User: Which surface of CopZ, a copper chaperone from Flavobacterium, does this minibinder cover?

Target sequence: MTTTLSVQNLKCGGCAHTITQQLRAMEALQNVIVDLQQGTVSVTYQNESDLENITQKLKKMGYPVRGEANTLSDQAHSLVSCVMGKLAR

Starting binder: SLRRFLERAIRILDRILEMEDAREAARRAARIFRRLSRRASNPEAKRWAELLSATHETVSEMEMPSEELMRRMFELVTEILKEKMRERLRELDQ

Modelled complex:
Amino acid sequence: MTTTLSVQNLKCGGCAHTITQQLRAMEALQNVIVDLQQGTVSVTYQNESDLENITQKLKKMGYPVRGEANTLSDQAHSLVSCVMGKLAR
Amino acid sequence: SLRRFLERAIRILDRILEMEDAREAARRAARIFRRLSRRASNPEAKRWAELLSATHETVSEMEMPSEELMRRMFELVTEILKEKMRERLRELDQ
């Protein structure tokens, strides 16, 4: 199954690196594509429960899906995630 | 007012950036802005204070391989927040 998620707070190459690295570490995922221009994350997975796990992980990194609450905690985590991605390169 | 809050917040961050211990600087920033968020009457200023507090708390809680990487993380996060506030100040001047 392949789903494209529109996410919030996705603004920089550091964000894309962090999302790619963290999602590819999940055993349930077969493919991950991050599109900064569209603000999307496309994932290939096996089960509907995997999609819920992927969405939760994105929120924990600060990238809630469009339609979910975008709290100040989410925005704080996304900024730190972005900087971590920049420093890792 | 929002302008006065943003100007004060930037000055606070400039002083915090001078601290040698980056983790303690981040903890101090988190505490200062948490207190300011509880006292703020302007809703946007309150949201800024909450963001500044949450972001520096997140930094202070990170496990980093070295003090140098903690310092770089703290400085980059703080400079990004300062620039966002400067951008907001420029909007207010219109």

Model: It covers a largely hydrophobic helical stretch near the target's C-terminus, including L72, L79, V80, V83, M84 and L87, using its third and fourth helices and the loop between them. All structures here, and all verdicts on binding, are computed rather than measured. Each variant is compared with the best design so far, the reference.

User: Does swapping the binder's L to V at position 76 and V to A at position 77 sacrifice binding strength?

Model: Yes, predicted strength falls. Both fourth-helix residues rest against target V83 in the reference, but the variant has no reliable pose. Shortening both may leave that valine poorly covered.

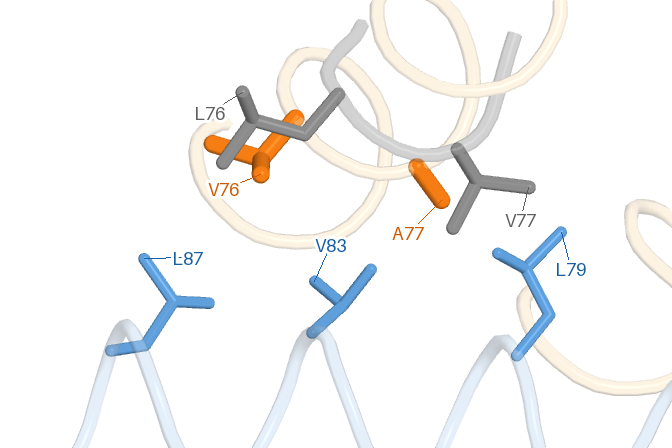
L to V at 76 and V to A at 77 near target L79, V83 and L87, with old side chains gray, new ones orange and target residues blue. Only one of the repeated predictions is pictured each time, with dashes for its possible hydrogen bonds; the text counts only contacts that most of the models share.

User: Does R to L at position 72 make this a better binder?

Model: No, a far worse one in the prediction. Binder R72, on the fourth helix, only grazes target L87. Leucine might seem a natural partner there, yet no dependable complex emerges.

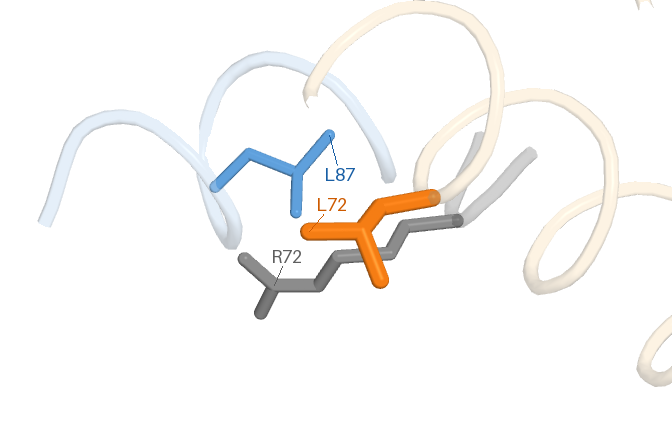
R to L at 72, beside target L87.

User: How would you describe the impact of R to I at position 72?

Model: Strongly negative, most likely. Arginine's glancing contact with target L87 again gives way to an uncertain pose. Such a light contact hardly explains the loss, though the position may need a polar residue.

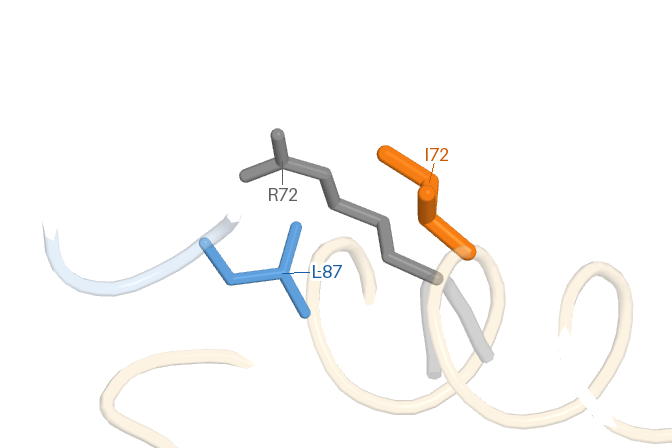
R to I at 72, beside target L87.

User: What happens to binding with M to W at position 62 and M to V at position 73?

Model: It likely drops sharply. The binder's loop residue M62 lies on target V80 and M84, while its M73 spans V80, V83, M84 and L87. The variant cannot be placed reliably. A bulky ring could crowd the patch, or a short valine could underfill it.

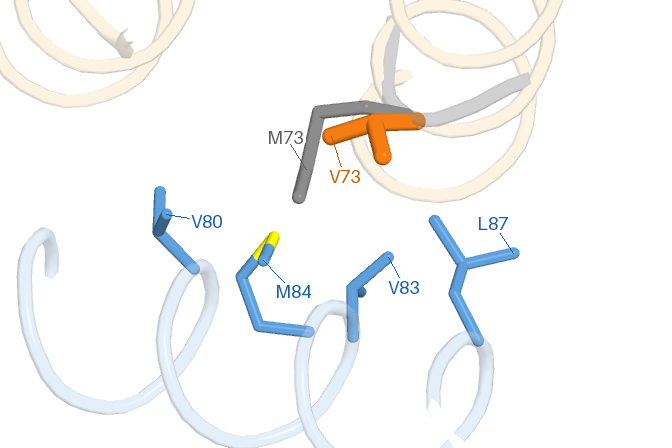
M to V at 73 near target V80, V83, M84 and L87, with the variant laid onto the reference pose.

User: Does K to I at position 84 of the binder sacrifice strength?

Model: Yes, the prediction is weaker. Neither side chain at this fourth-helix position keeps a steady hold on the target, so the contacts leave the decline unexplained.

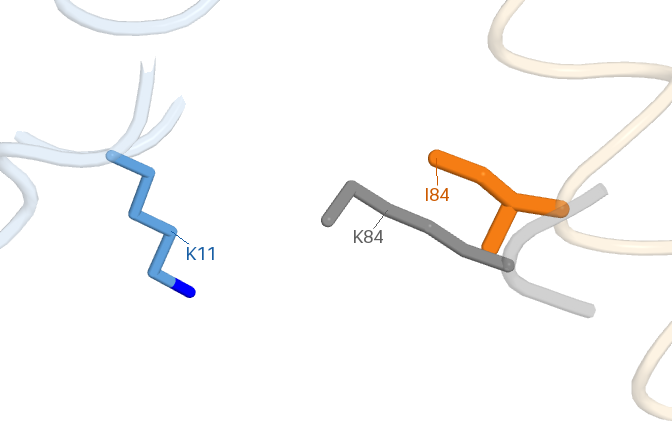
K to I at 84, with target K11.

User: Does V to I at position 77 improve the binder?

Model: No, it is predicted to be about the same. Valine meets target V83, and the longer isoleucine also reaches L79 and V80. There seems to be room for it but no clear reward, so valine stays.

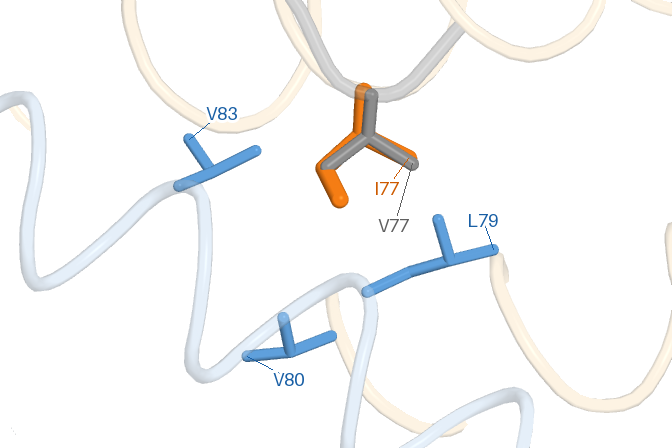
V to I at 77, among target L79, V80 and V83.

User: What is the impact of R to M at position 72?

Model: Very negative, most likely. Where arginine skims target L87, methionine yields no trustworthy pose. It is flexible and unbranched, which suggests that these losses have more to do with hydrophobicity than shape.

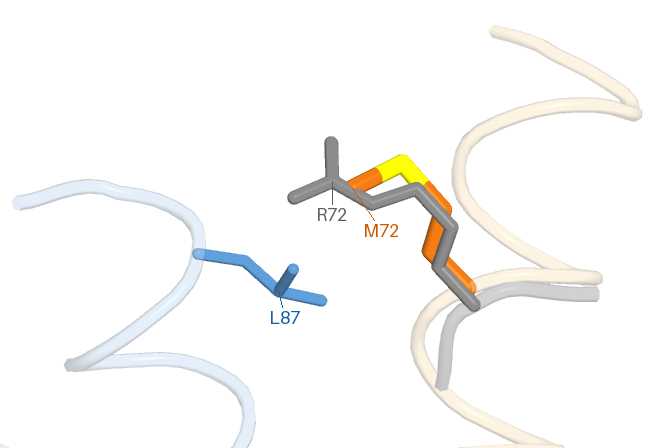
R to M at 72, beside target L87.

User: What happens with V to A at position 59 and I to T at position 80?

Model: Binding likely goes up, and this variant becomes the reference. Binder position 59, on the third helix, brushes target V80 before and after. On the fourth helix, I80 lies against target L79, whereas T80 just touches V83. Smaller side chains may let the helices settle more comfortably, but neither swap can be credited alone.

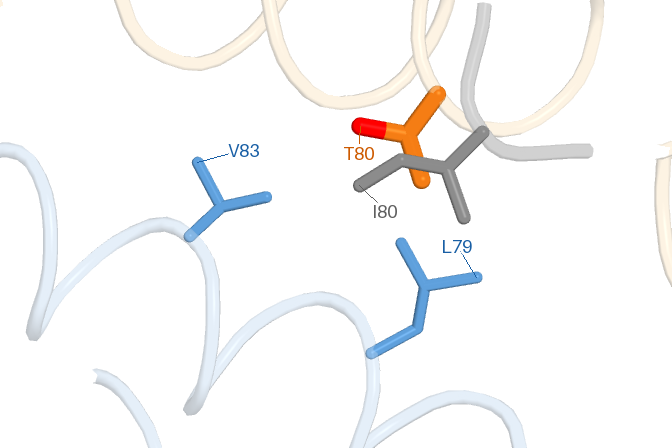
I to T at 80, near target L79 and V83.

User: Do M to A at position 73 and L to M at position 76 cost any strength?

Model: No, predicted strength is preserved, and the reference stands. Binder M73 now sits on target M84 and L87, while alanine only skims V83 and L87. Methionine at 76 keeps leucine's contacts with target V83, K86 and L87, perhaps making a large residue at 73 dispensable.

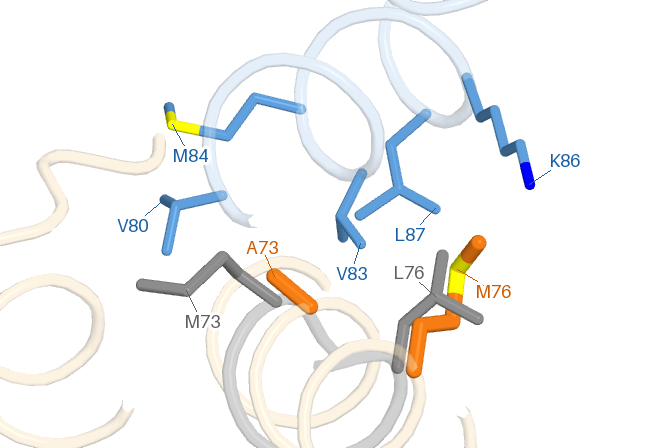
L to M at 76 and M to A at 73, near target V80, V83, M84, K86 and L87.

User: Do E to M at position 50 and M to L at position 64 make a better binder?

Model: Yes, by prediction they do, and both carry forward. On the binder's third helix, E50 hardly reaches target L72, but M50 nestles against it. Loop position 64 stays on target M84, while binder M73 loses L87. A nonpolar partner plausibly suits L72 better than a charged one, though either swap could be responsible.

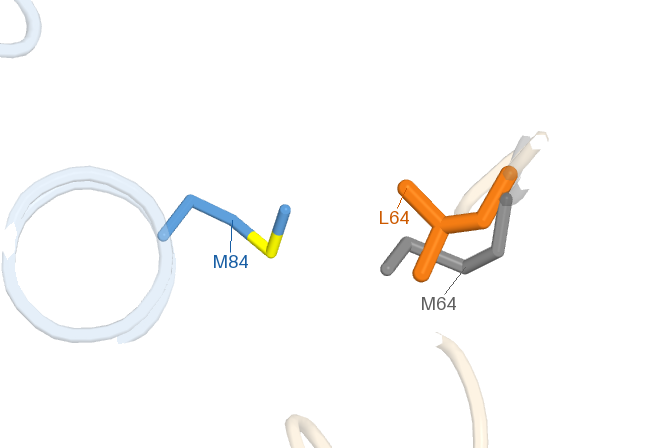
M to L at 64, beside target M84.

User: How would you describe the impact of A to L at position 54?

Model: Positive, most likely, making this the new reference. Both third-helix side chains contact target L72, but leucine offers more hydrophobic surface to bury. The neighbors adjust too: binder L51 moves from L72 to target Q75 and A76, and binder T55 gains A76.

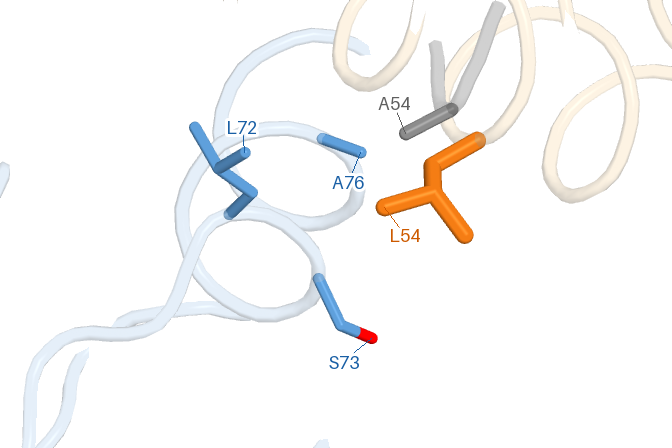
A to L at 54, near target L72, S73 and A76.

User: What happens with T to V at position 58 and P to E at position 65?

Model: Binding likely stays put, so neither is kept. Valine resembles threonine in shape and retains its contacts with target H77 and V80, suggesting the hydroxyl is optional. Binder loop position 65 makes no lasting contact either way.

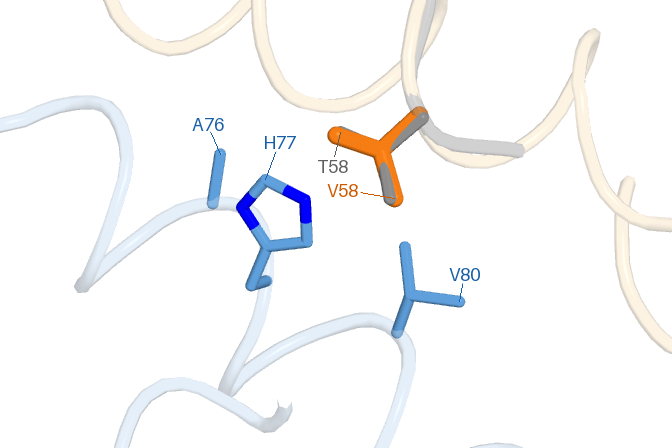
T to V at 58, near target A76, H77 and V80.

User: Does swapping T to L at both positions 55 and 58 sacrifice strength?

Model: Yes, the predicted loss is large. On the third helix, binder T55 fits against target A76 and L79, and T58 against H77 and V80. With leucines, the pose becomes uncertain. The helices may lie too close here for one or both longer side chains.

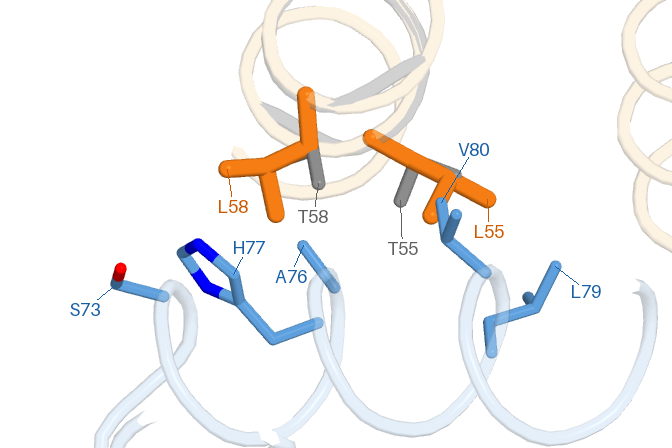
T to L at 55 and 58 near target S73, A76, H77, L79 and V80, with the variant laid onto the reference pose.

User: Do T to I at position 58 and M to F at position 73 make a better binder?

Model: No, the prediction is much the same, and the reference holds. Isoleucine adds target A76 to H77 and V80, and phenylalanine extends from M84 to V80, V83 and L87. However, binder T55 loses A76 and binder V77 loses L79, so the gains and losses may cancel.

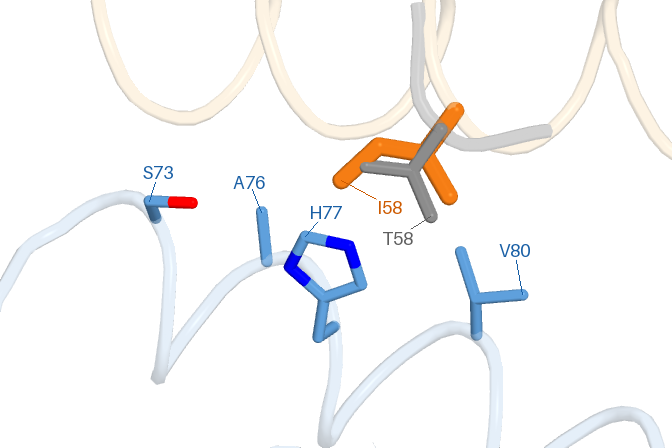
T to I at 58, near target S73, A76, H77 and V80.

User: What is the impact of E to R at position 87 of the binder?

Model: Negligible, most likely, so glutamate stays. Neither residue at this fourth-helix site engages the target steadily, which may be why reversing the charge matters little.

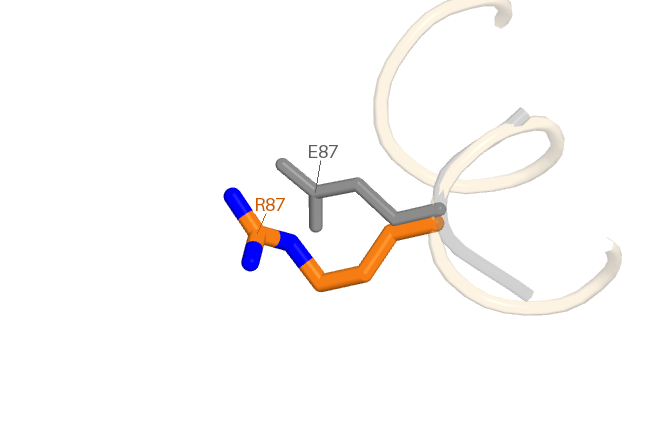
E to R at 87, with no target residue close enough to draw.

User: What happens with L to E at position 54 and L to V at position 76?

Model: Binding likely falls steeply. The binder's L54 covers target L72 and its L76 covers V83 and L87, while the variant has no convincing pose. Glutamate brings charge to a hydrophobic contact and valine has less reach, so either or both could be the cause.

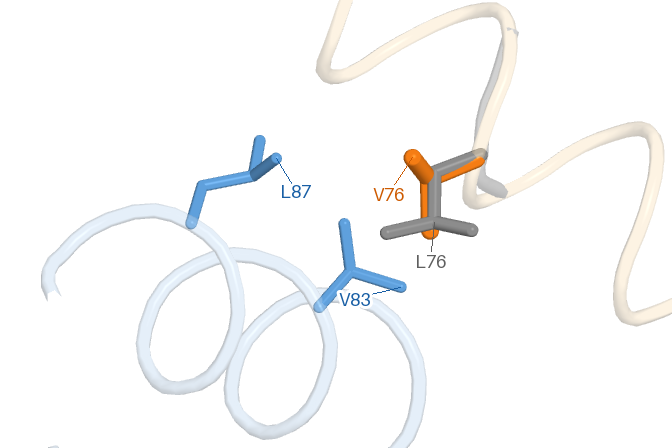
L to V at 76 near target V83 and L87, with the variant laid onto the reference pose.

User: Does L to M at position 69 sacrifice strength?

Model: No, modelled strength holds. Both fourth-helix side chains lean on target L87, and binder M73 regains that contact. They appear to be equivalent hydrophobic partners, and leucine remains.

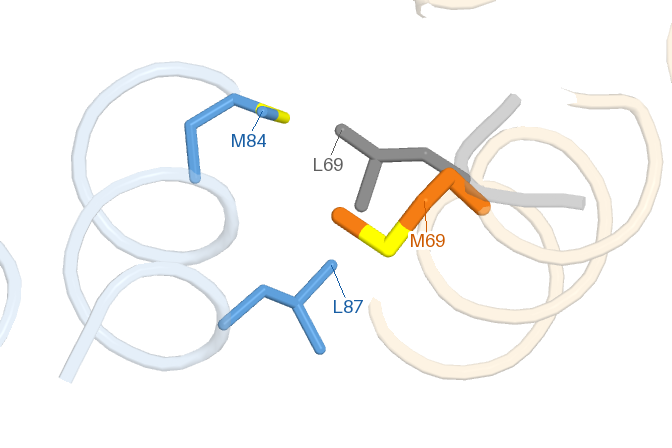
L to M at 69, near target M84 and L87.

User: Do A to D at position 59 and R to D at position 72 make a better binder?

Model: No, it is predicted to be no different, and neither is adopted. Binder D59 grazes target V80 as alanine does, D72 keeps the contact arginine now makes with L87, and binder M73 gains V83 and L87. Position 72 may need polarity rather than positive charge, although the hydrophobic swaps there belong to an earlier reference.

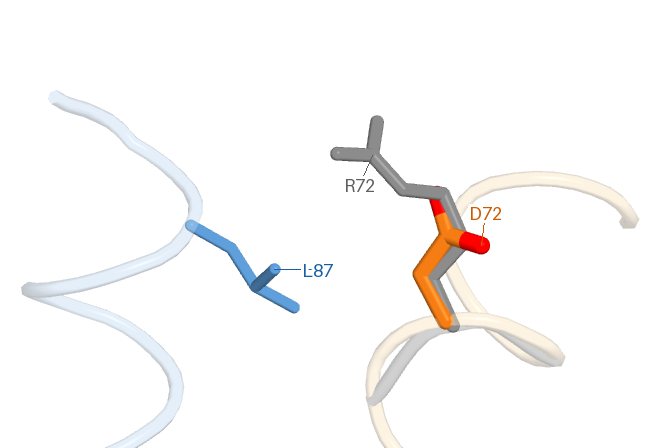
R to D at 72, beside target L87.

User: Which design comes out best overall?

Model: The one with E to M at position 50, A to L at 54, V to A at 59, M to L at 64 and I to T at 80. It is predicted to bind far better than the start, with a confidently modelled interface.

Its sequence: SLRRFLERAIRILDRILEMEDAREAARRAARIFRRLSRRASNPEAKRWAMLLSLTHETASEMELPSEELMRRMFELVTETLKEKMRERLRELDQ

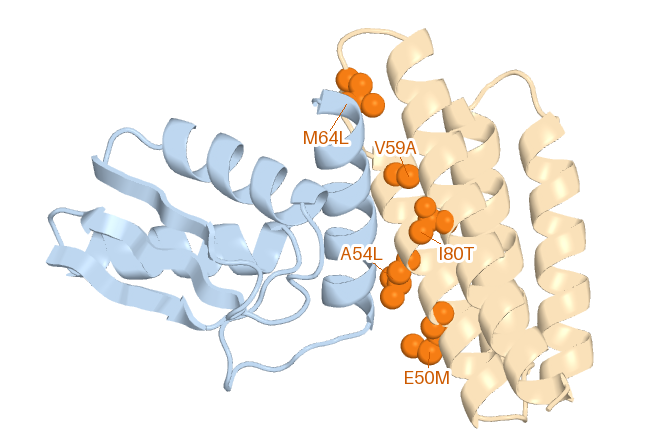
The final complex, with the target pale blue, the binder pale orange and side chains that differ from the start as orange spheres.

User: What does this target want from a binder?

Model: The predictions favor hydrophobic cover along its helix, sized to each site. Target L72 is met by binder M50 and L54, and only the leucine has a gain shown in isolation. In the middle, target A76, H77, L79 and V80 suit compact residues: threonine at binder position 55, and threonine, valine or isoleucine at 58. Smaller residues at 59 and 80 are favored as a pair, while binder V77 and L81 supply nonpolar contact with target L79.

Farther along, target V83, M84 and L87 are covered by binder M62, L64, leucine or methionine at 69 and 76, and valine or isoleucine at 77. Position 73 accepts alanine or phenylalanine alongside other swaps.

The predictions argue against hydrophobic residues at binder position 72, isoleucine at 84, and leucines at 55 and 58 together. They also disfavor tryptophan at 62 with valine at 73, and valine at 76 with either alanine at 77 or glutamate at 54.